Nanobody design against an NTF2-like domain protein

The target is an NTF2-like N-terminal transpeptidase domain-containing protein from Flavobacteriaceae, possibly one domain of a longer chain. Its site is a hydrophobic patch of strands and loops, bordered by helices that carry lysines.

Target sequence: MKDKAKAIIEHFLNTWKSNNFTGMYELTQQTWKSKHSKKQFKKLLTIKGSNPSRLKSFKVTEIKEFMPTVYDADIVLMIGGNRKKVTARLVCETEPYKPSVDGEFGVNPISLIKNLY

Starting nanobody (VHH, 124 residues): QVQLVESGGGLVQAGGSLRLSCAASGRTLNTYLVGWFRQAPGKEREFVAAIRVSGGTTYYADSVKGRFTISRDNAKNTVYLQMNSLKPEDTAVYYCAAFDLRDDDRAYFDFGYWGQGTQVTVSS

Backbone model:
């Protein structure tokens, strides 16, 4: 479980470094995607202007189990010339609103952005 | 909003049992996940058990599987934690918490309400 969560958050952050925002959206939590579009996701990442923020680098400093199916990743990000410390939540789901150990991890975008602005 | 009151803590000998209660007011728990967490002195708070009140799906930490049972009584708007075969390492303050599963704008399992806690002490 922990190794799977780590793989997904690192993939999500590397995809951000590559400016592949469509790919990032696909790695978000199924519950969140069931009610939000790619455009809404890109808007969440937009700190200034009309374009999503660019990630220069990252370091995942810790990954902890909150409960079965839910993991928290502590991350240091370099965005817009600033160092930001955030905690991103990952949930393992088989479908929207269905957390399960048999599912796939997705990043909750709200957990990520609440300390970016 | 939801208000949570825990009860049922106390002192018990190893091998004994306790039943914790989490009574909710303000709203029914129908759309909520209700969880129990515990914190021993000098340690981080850890997950114990949770129940999806609608549907009754349960989740347990490995350390309590087979010993603890989480349940609900919808008529009383209350969630219970039956703790059997208690060990000294179960000694902690136990907290009840609730998360509305339909909250789109919070991180999933970002519990908004917490009780005050109830002390459980297991002596050898």
């Amino acid at each position: 479980m922990k190794d799977k969560a780590k793989a997904i958050i690192e993939h999500f952050l590397n995809t951000w470094k590559s400016n592949n925002f469509t790919g990032m959206y696909e790695l978000t939590q199924q519950t969140w995607k069931s009610k939000h579009s790619k455009k809404q996701f890109k808007k969440l990442l937009t700190i200034k202007g009309s374009n999503p923020s660019r990630l220069k680098s990252f370091k995942v400093t810790e990954i902890k189990e909150f409960m079965p199916t839910v993991y928290d990743a502590d991350i240091v990000l370099m965005i817009g010339g600033n160092r930001k410390k955030v905690t991103a939540r990952l949930v393992c789901e088989t479908e929207p609103y269905k957390p399960s150990v048999d599912g796939e991890f997705g990043v909750n975008p709200i957990s990520l952005i609440k300390n970016l602005y | 909003q939801v208000q949570l009151v825990e009860s049922g803590g106390g002192l018990v000998q190893a091998g004994g049992s306790l039943r914790l209660s989490c009574a909710a007011s303000g709203r029914t728990l129908n759309t909520y996940l209700v969880g129990w967490f515990r914190q021993a002195p000098g340690k981080e708070r850890e997950f114990v058990a949770a129940i999806r009140v609608s549907g009754g799906t349960t989740y347990y930490a490995d350390s309590v599987k087979g010993r603890f049972t989480i349940s609900r009584d919808n008529a009383k708007n209350t969630v219970y934690l039956q703790m059997n075969s208690l060990k000294p390492e179960d000694t902690a303050v136990y907290y009840c918490a609730a998360f509305d599963l339909r909250d789109d704008d919070r991180a999933y399992f970002d519990f908004g309400y917490w009780g005050q806690g109830t002390q459980v002490t297991v002596s050898s």

All structures and binding changes here are computed predictions, not experimental observations. Numbering is sequential along each chain, not an antibody scheme, and residues belong to the binder unless marked as the target's.

At the start, Y108 and F109 in CDR3 cover target Q29, M67, V70, V91 and P99, and both hydrogen-bond through their backbones to target R89. Framework F37 and CDR3 F111 rest on target F66, while framework F47 and CDR2 Y59 meet target M67. E44, D104 and D110 form salt bridges with target K64, K35 and K114, respectively. Each candidate is made from, and compared with, the template, meaning the best design so far.

Candidate 1. Y59->T, L101->F, Y108->V and F111->Y have a strongly negative predicted effect. In the template, the rings of Y59 and Y108 lie against target M67 and V91. Short, branched side chains probably cover these less well, but the candidate has no reliable pose to confirm it.

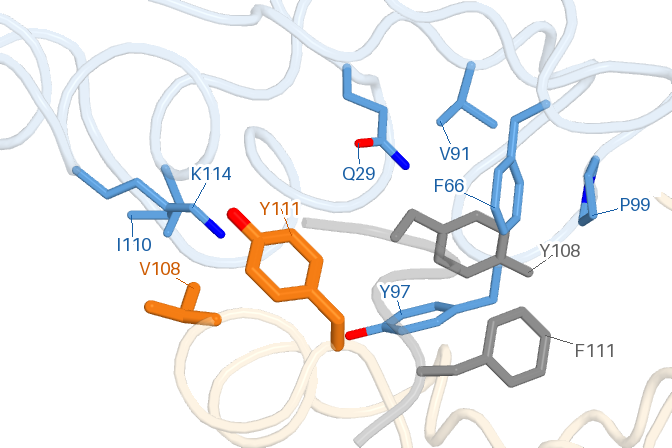
Y108->V and F111->Y on the template's pose near target F66 and V91, with old side chains gray, new ones orange and target residues blue. Here and below, any dashes link polar atoms that lie close in one sampled model; only those that persist from model to model count as bonds in the text.

Candidate 2. R106->H, A107->N and F111->Y are predicted to be harmless but bring no gain, so the template stays. The three positions lose their respective contacts with target I110, S111 and F66. F99 now reaches target F66, which may compensate.

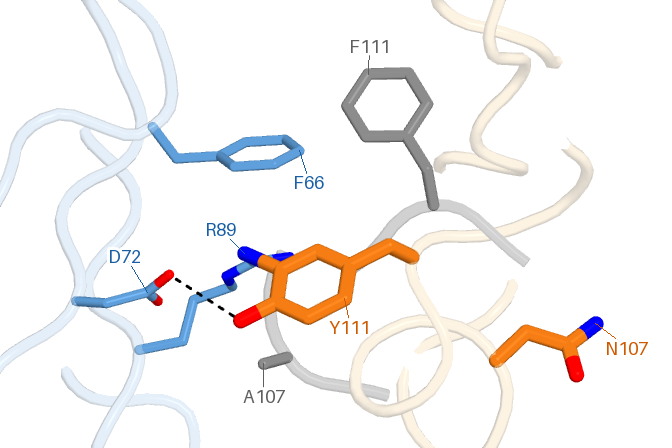
A107->N and F111->Y near target F66 and R89, with the template laid onto the candidate's pose.

Candidate 3. Y59->E, L101->S, Y108->W and F109->K are predicted to be very harmful. The new contacts are uncertain. Two rings that lie on target M67 become charged side chains, which would likely be costly to bury on a hydrophobic surface.

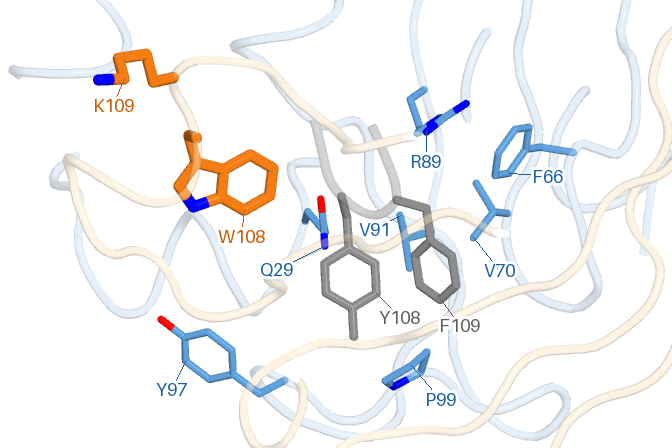
Y108->W and F109->K on the template's pose near target V70, R89 and V91.

Candidate 4. For R106->K, A107->D, Y108->W and F109->N, the predicted effect is negative. No dependable pose emerges. Polar asparagine may be a poor match for target M67, V70 and P99, and tryptophan may crowd the space beside target V91.

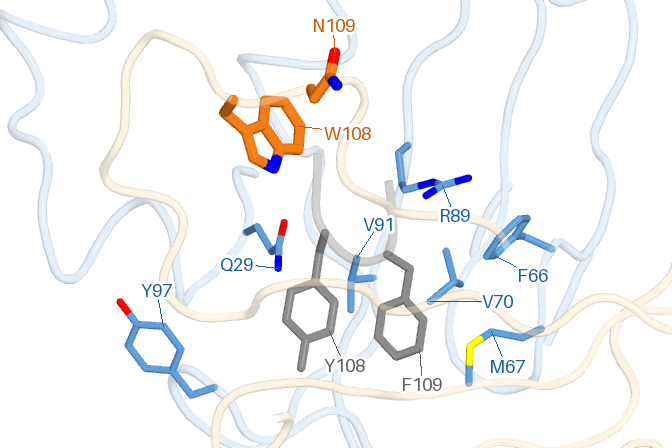
Y108->W and F109->N on the template's pose near target M67, V70 and V91.

Candidate 5. R52->D, L101->V, D104->N and Y108->K are predicted to be harmful. They remove both the charge that pairs with target K35 and the ring on target Q29 and V91. Either loss could matter, though the binder's new placement is unclear.

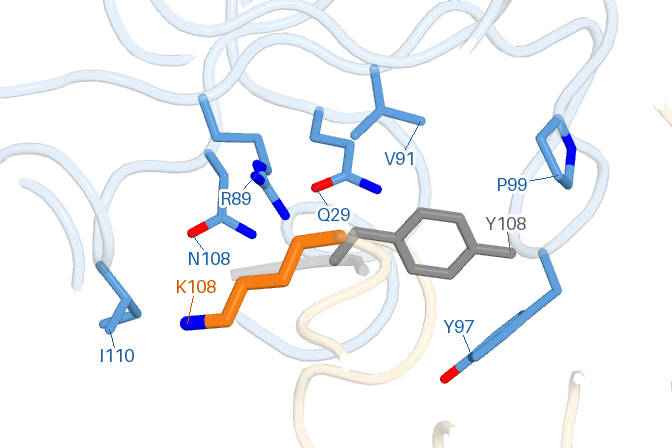
Y108->K with target Q29, R89 and V91.

Candidate 6. The predicted effect of D104->E, Y108->P and F109->G is negative. Both central rings disappear, and proline may distort the backbone that bonds to target R89. The pose is too uncertain to check this.

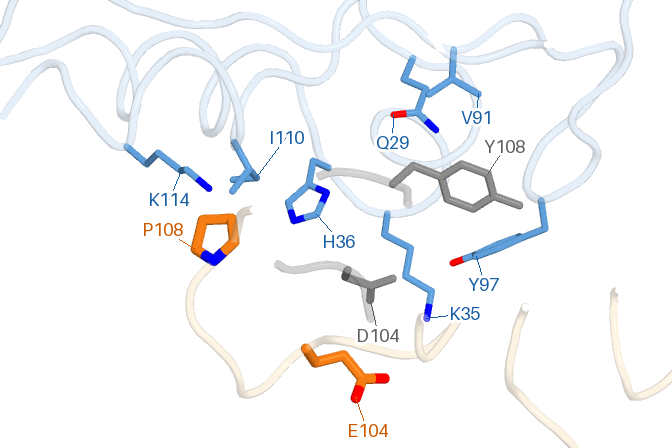
Y108->P and D104->E on the template's pose near target Q29, K35 and V91.

Candidate 7. R106->H, Y108->F and F111->E have a neutral predicted effect and are not kept. F108 sits on target V70 and V91, while E111 leaves target F66 to F99 and pairs with target K114. These gains may balance the loss of the salt bridge to target K35 and of packing on target S111 and P99.

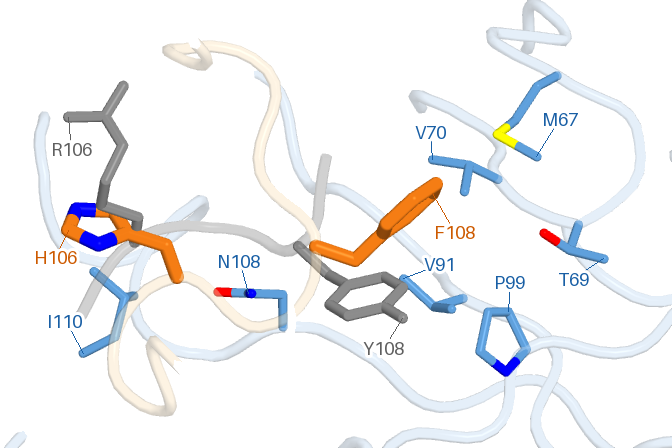
Y108->F and R106->H with target V70, V91 and N108.

Candidate 8. Y59->R, L101->R and F109->Y are predicted to be harmless, without displacing the template. R59 still lies against target M67, plausibly through its aliphatic stem. Y109 keeps the old contacts and adds target V91, but D104 loses its salt bridge and Y108 its backbone bond to target R89.

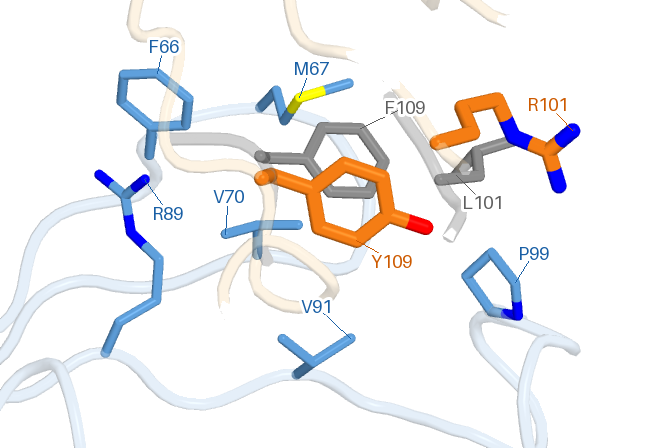
F109->Y and L101->R with target M67, V70 and V91.

Candidate 9. Combining A50->S, Y59->R, D110->S and F111->L is predicted to be very harmful. The binder cannot be placed with confidence. Since R59 is tolerated in candidate 8, suspicion falls on the other edits, which remove the charge facing target K114 and a ring on target F66, and put a hydroxyl near target M67.

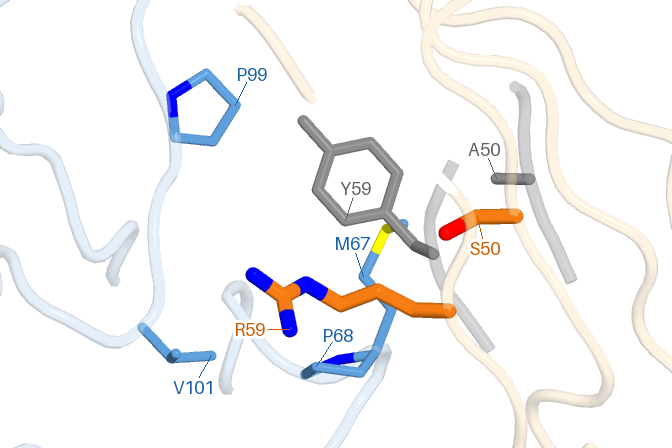
Y59->R and A50->S with target M67, P68 and P99.

Candidate 10. With Y59->G, D105->H and F109->S, the predicted effect is strongly negative. Removing two rings from target M67 at once probably uncovers much of the hydrophobic patch, although the new contacts cannot be read reliably.

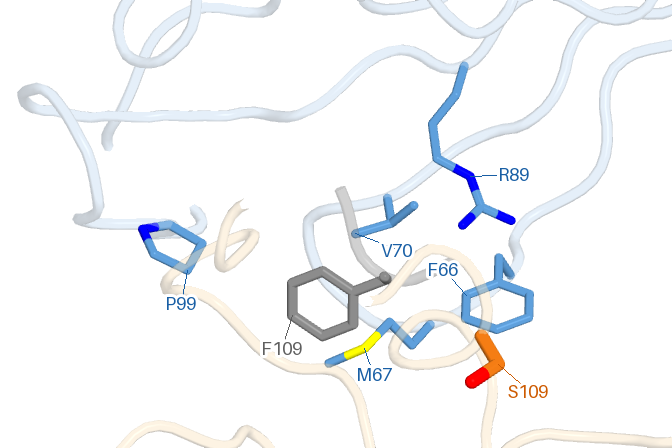
F109->S on the template's pose near target M67, V70 and P99.

Candidate 11. R52->I, F99->Y, R102->D and Y108->F are predicted to be helpful, and this candidate becomes the template. F108 keeps the tyrosine's contacts and adds target T31 and P99, perhaps fitting more closely without the hydroxyl. I52 in CDR2 grazes target P99, D102 comes just within reach of target K35, and Y99 has no stable contact. Shedding two arginines may also suit the lysine-rich border. F108 also appears in the neutral candidate 7, so it cannot take the credit alone.

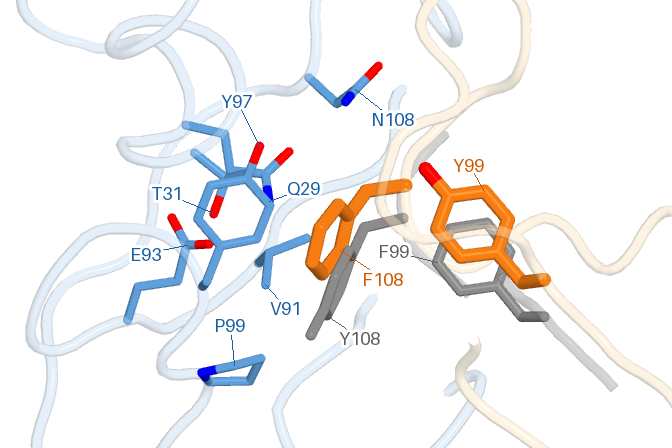
Y108->F and F99->Y with target Q29, T31, V91 and P99.

Candidate 12. Y59->F, D105->K, R106->M and D110->L have a negative predicted effect. In the new template, Y59 hydrogen-bonds to the backbone of target P99. F59 stays on target M67 and P68 but has no hydroxyl for that bond. The D104 salt bridge and the F108 backbone bond also go, and losing two acids near target lysines may add to the cost.

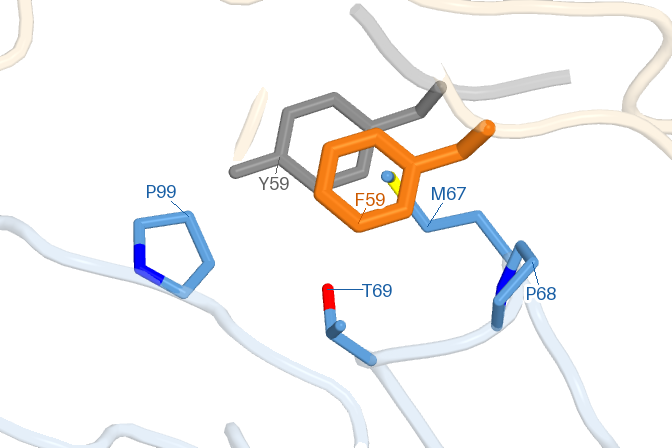
Y59->F with target M67, P68, T69 and P99.

Candidate 13. Y59->D, D105->N and F109->Y are predicted to be very harmful. D59 keeps target M67 and bonds to target T69, but gives up target P68 and P99. Positions 108 and 109 also lose target P99, and new L101 contacts with target K35 and Y97 apparently do not make up for it. As Y109 is tolerated in candidate 8, D59 is the likelier cause.

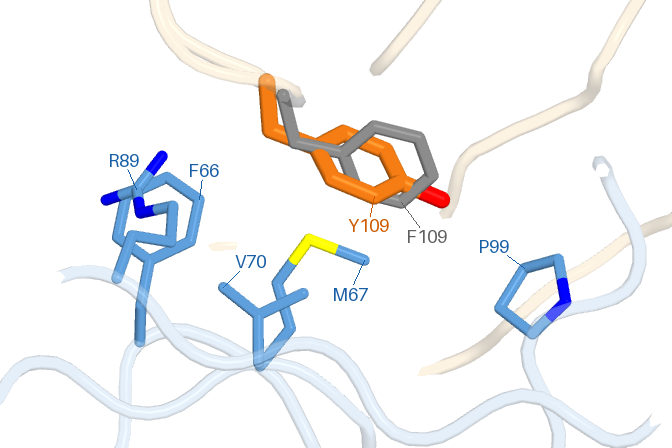
F109->Y with target M67, V70, R89 and P99.

Candidate 14. For Y59->F, D104->G, R106->K and F108->L, the predicted effect is negative. F59 again lacks the bond to target P99, and G104 cannot pair with target K35. L108 keeps its backbone bond but moves off target V91 and its neighbors toward target N108, I110 and S111, suggesting that a ring fills the original spot better.

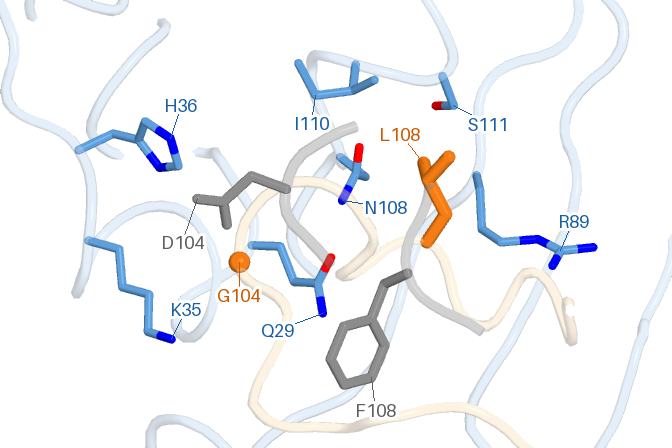
F108->L and D104->G with target K35, R89, I110 and S111.

Candidate 15. N30->S, D104->E, A107->P and F109->G are predicted to be harmful. E104 keeps the salt bridge to target K35, but P107 and G109 lose their hold, and S30 remains off the interface. The binder shifts, pulling Y59 off target M67 and breaking its bond to target P99. Proline may force an unsuitable bend in CDR3.

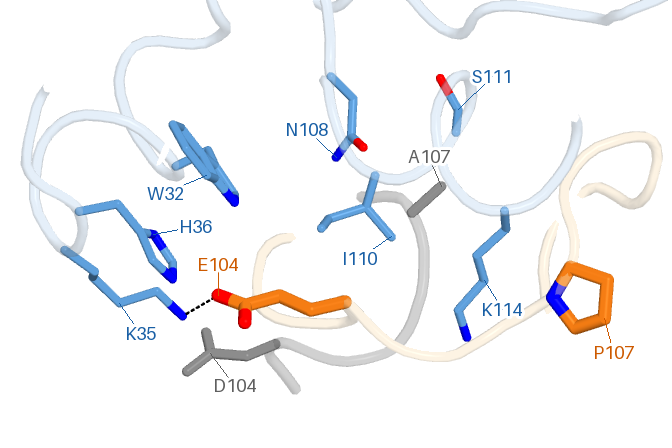
D104->E and A107->P with target W32, K35, I110 and S111.

Candidate 16. The predicted effect of D105->N, D110->S and F111->P is negative. None of the new residues holds a contact, so position 111 no longer covers target F66. The pose moves, and Y59 again loses target M67 and its hydrogen bond. Candidates 2 and 7 tolerate replacing F111, which points to proline's rigidity or the two lost charges.

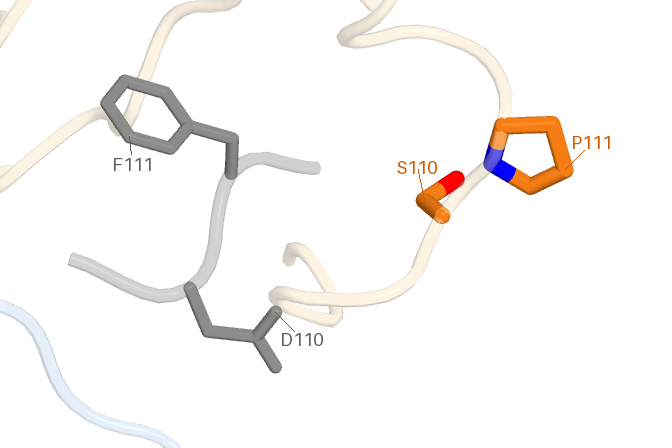
F111->P and D110->S, with the template laid onto the candidate's pose and no target residue close enough to draw.

Candidate 17. G55->S, D104->E and F109->G have a strongly positive predicted effect and are kept. G109 gives up the ring's packing but retains the backbone bond to target R89. E104 trades the salt bridge for a hydrogen bond to target H36, while S55 makes no lasting contact. F108 loses target T31, but I52 settles onto target P99, and L101 and D102 engage target Y97. Glycine may let the loops seat more closely. E104 and G109 also occur in candidates 6 and 15, both with a proline at 107 or 108, so any benefit seems to depend on the surrounding loop.

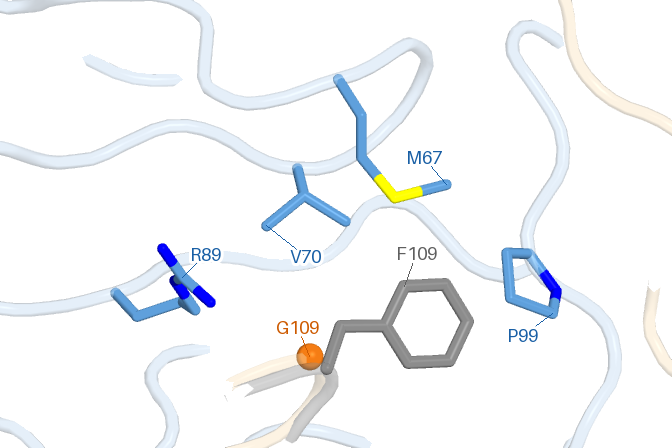
F109->G with target M67, V70, R89 and P99.

Candidate 17 is the best design overall, with a confidently modelled interface and far better predicted binding than the start. It carries R52->I, G55->S, F99->Y, R102->D, D104->E, Y108->F and F109->G.

Final sequence: QVQLVESGGGLVQAGGSLRLSCAASGRTLNTYLVGWFRQAPGKEREFVAAIIVSSGTTYYADSVKGRFTISRDNAKNTVYLQMNSLKPEDTAVYYCAAYDLDDEDRAFGDFGYWGQGTQVTVSS

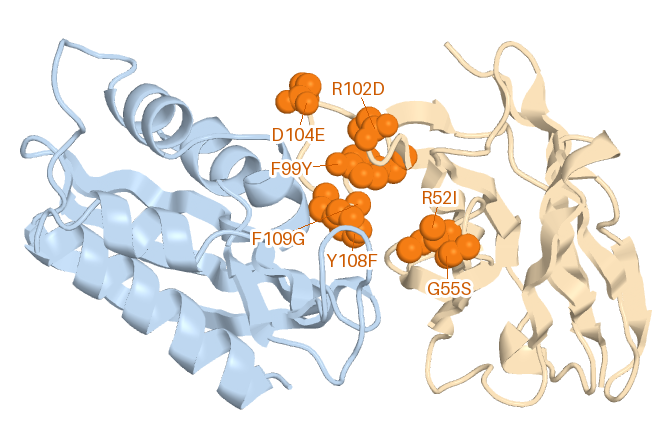
The whole final complex, with the target pale blue, the binder pale orange and side chains that differ from the start as orange spheres.

The predictions favor a binder that covers the hydrophobic patch with rings. Phenylalanine at 108 lies on target Q29, V70, V91 and P99, and tyrosine at 59 both packs along target M67 to T69 and bonds to the backbone of target P99. F37 and F111 cover target F66, while F47, I52 and L101 extend the nonpolar contact. The backbone at 108 and 109 engages target R89, and in a suitable loop 109 needs no side chain.

At the border, the predictions favor acids, with D102, E104 and D110 meeting target Y97, H36 and K114, respectively. They disfavor small or acidic residues at 59, nonaromatic residues at 108, proline at 107, 108 or 111, and stripping acids from CDR3. Every candidate combines several edits, so each of these preferences is an inference.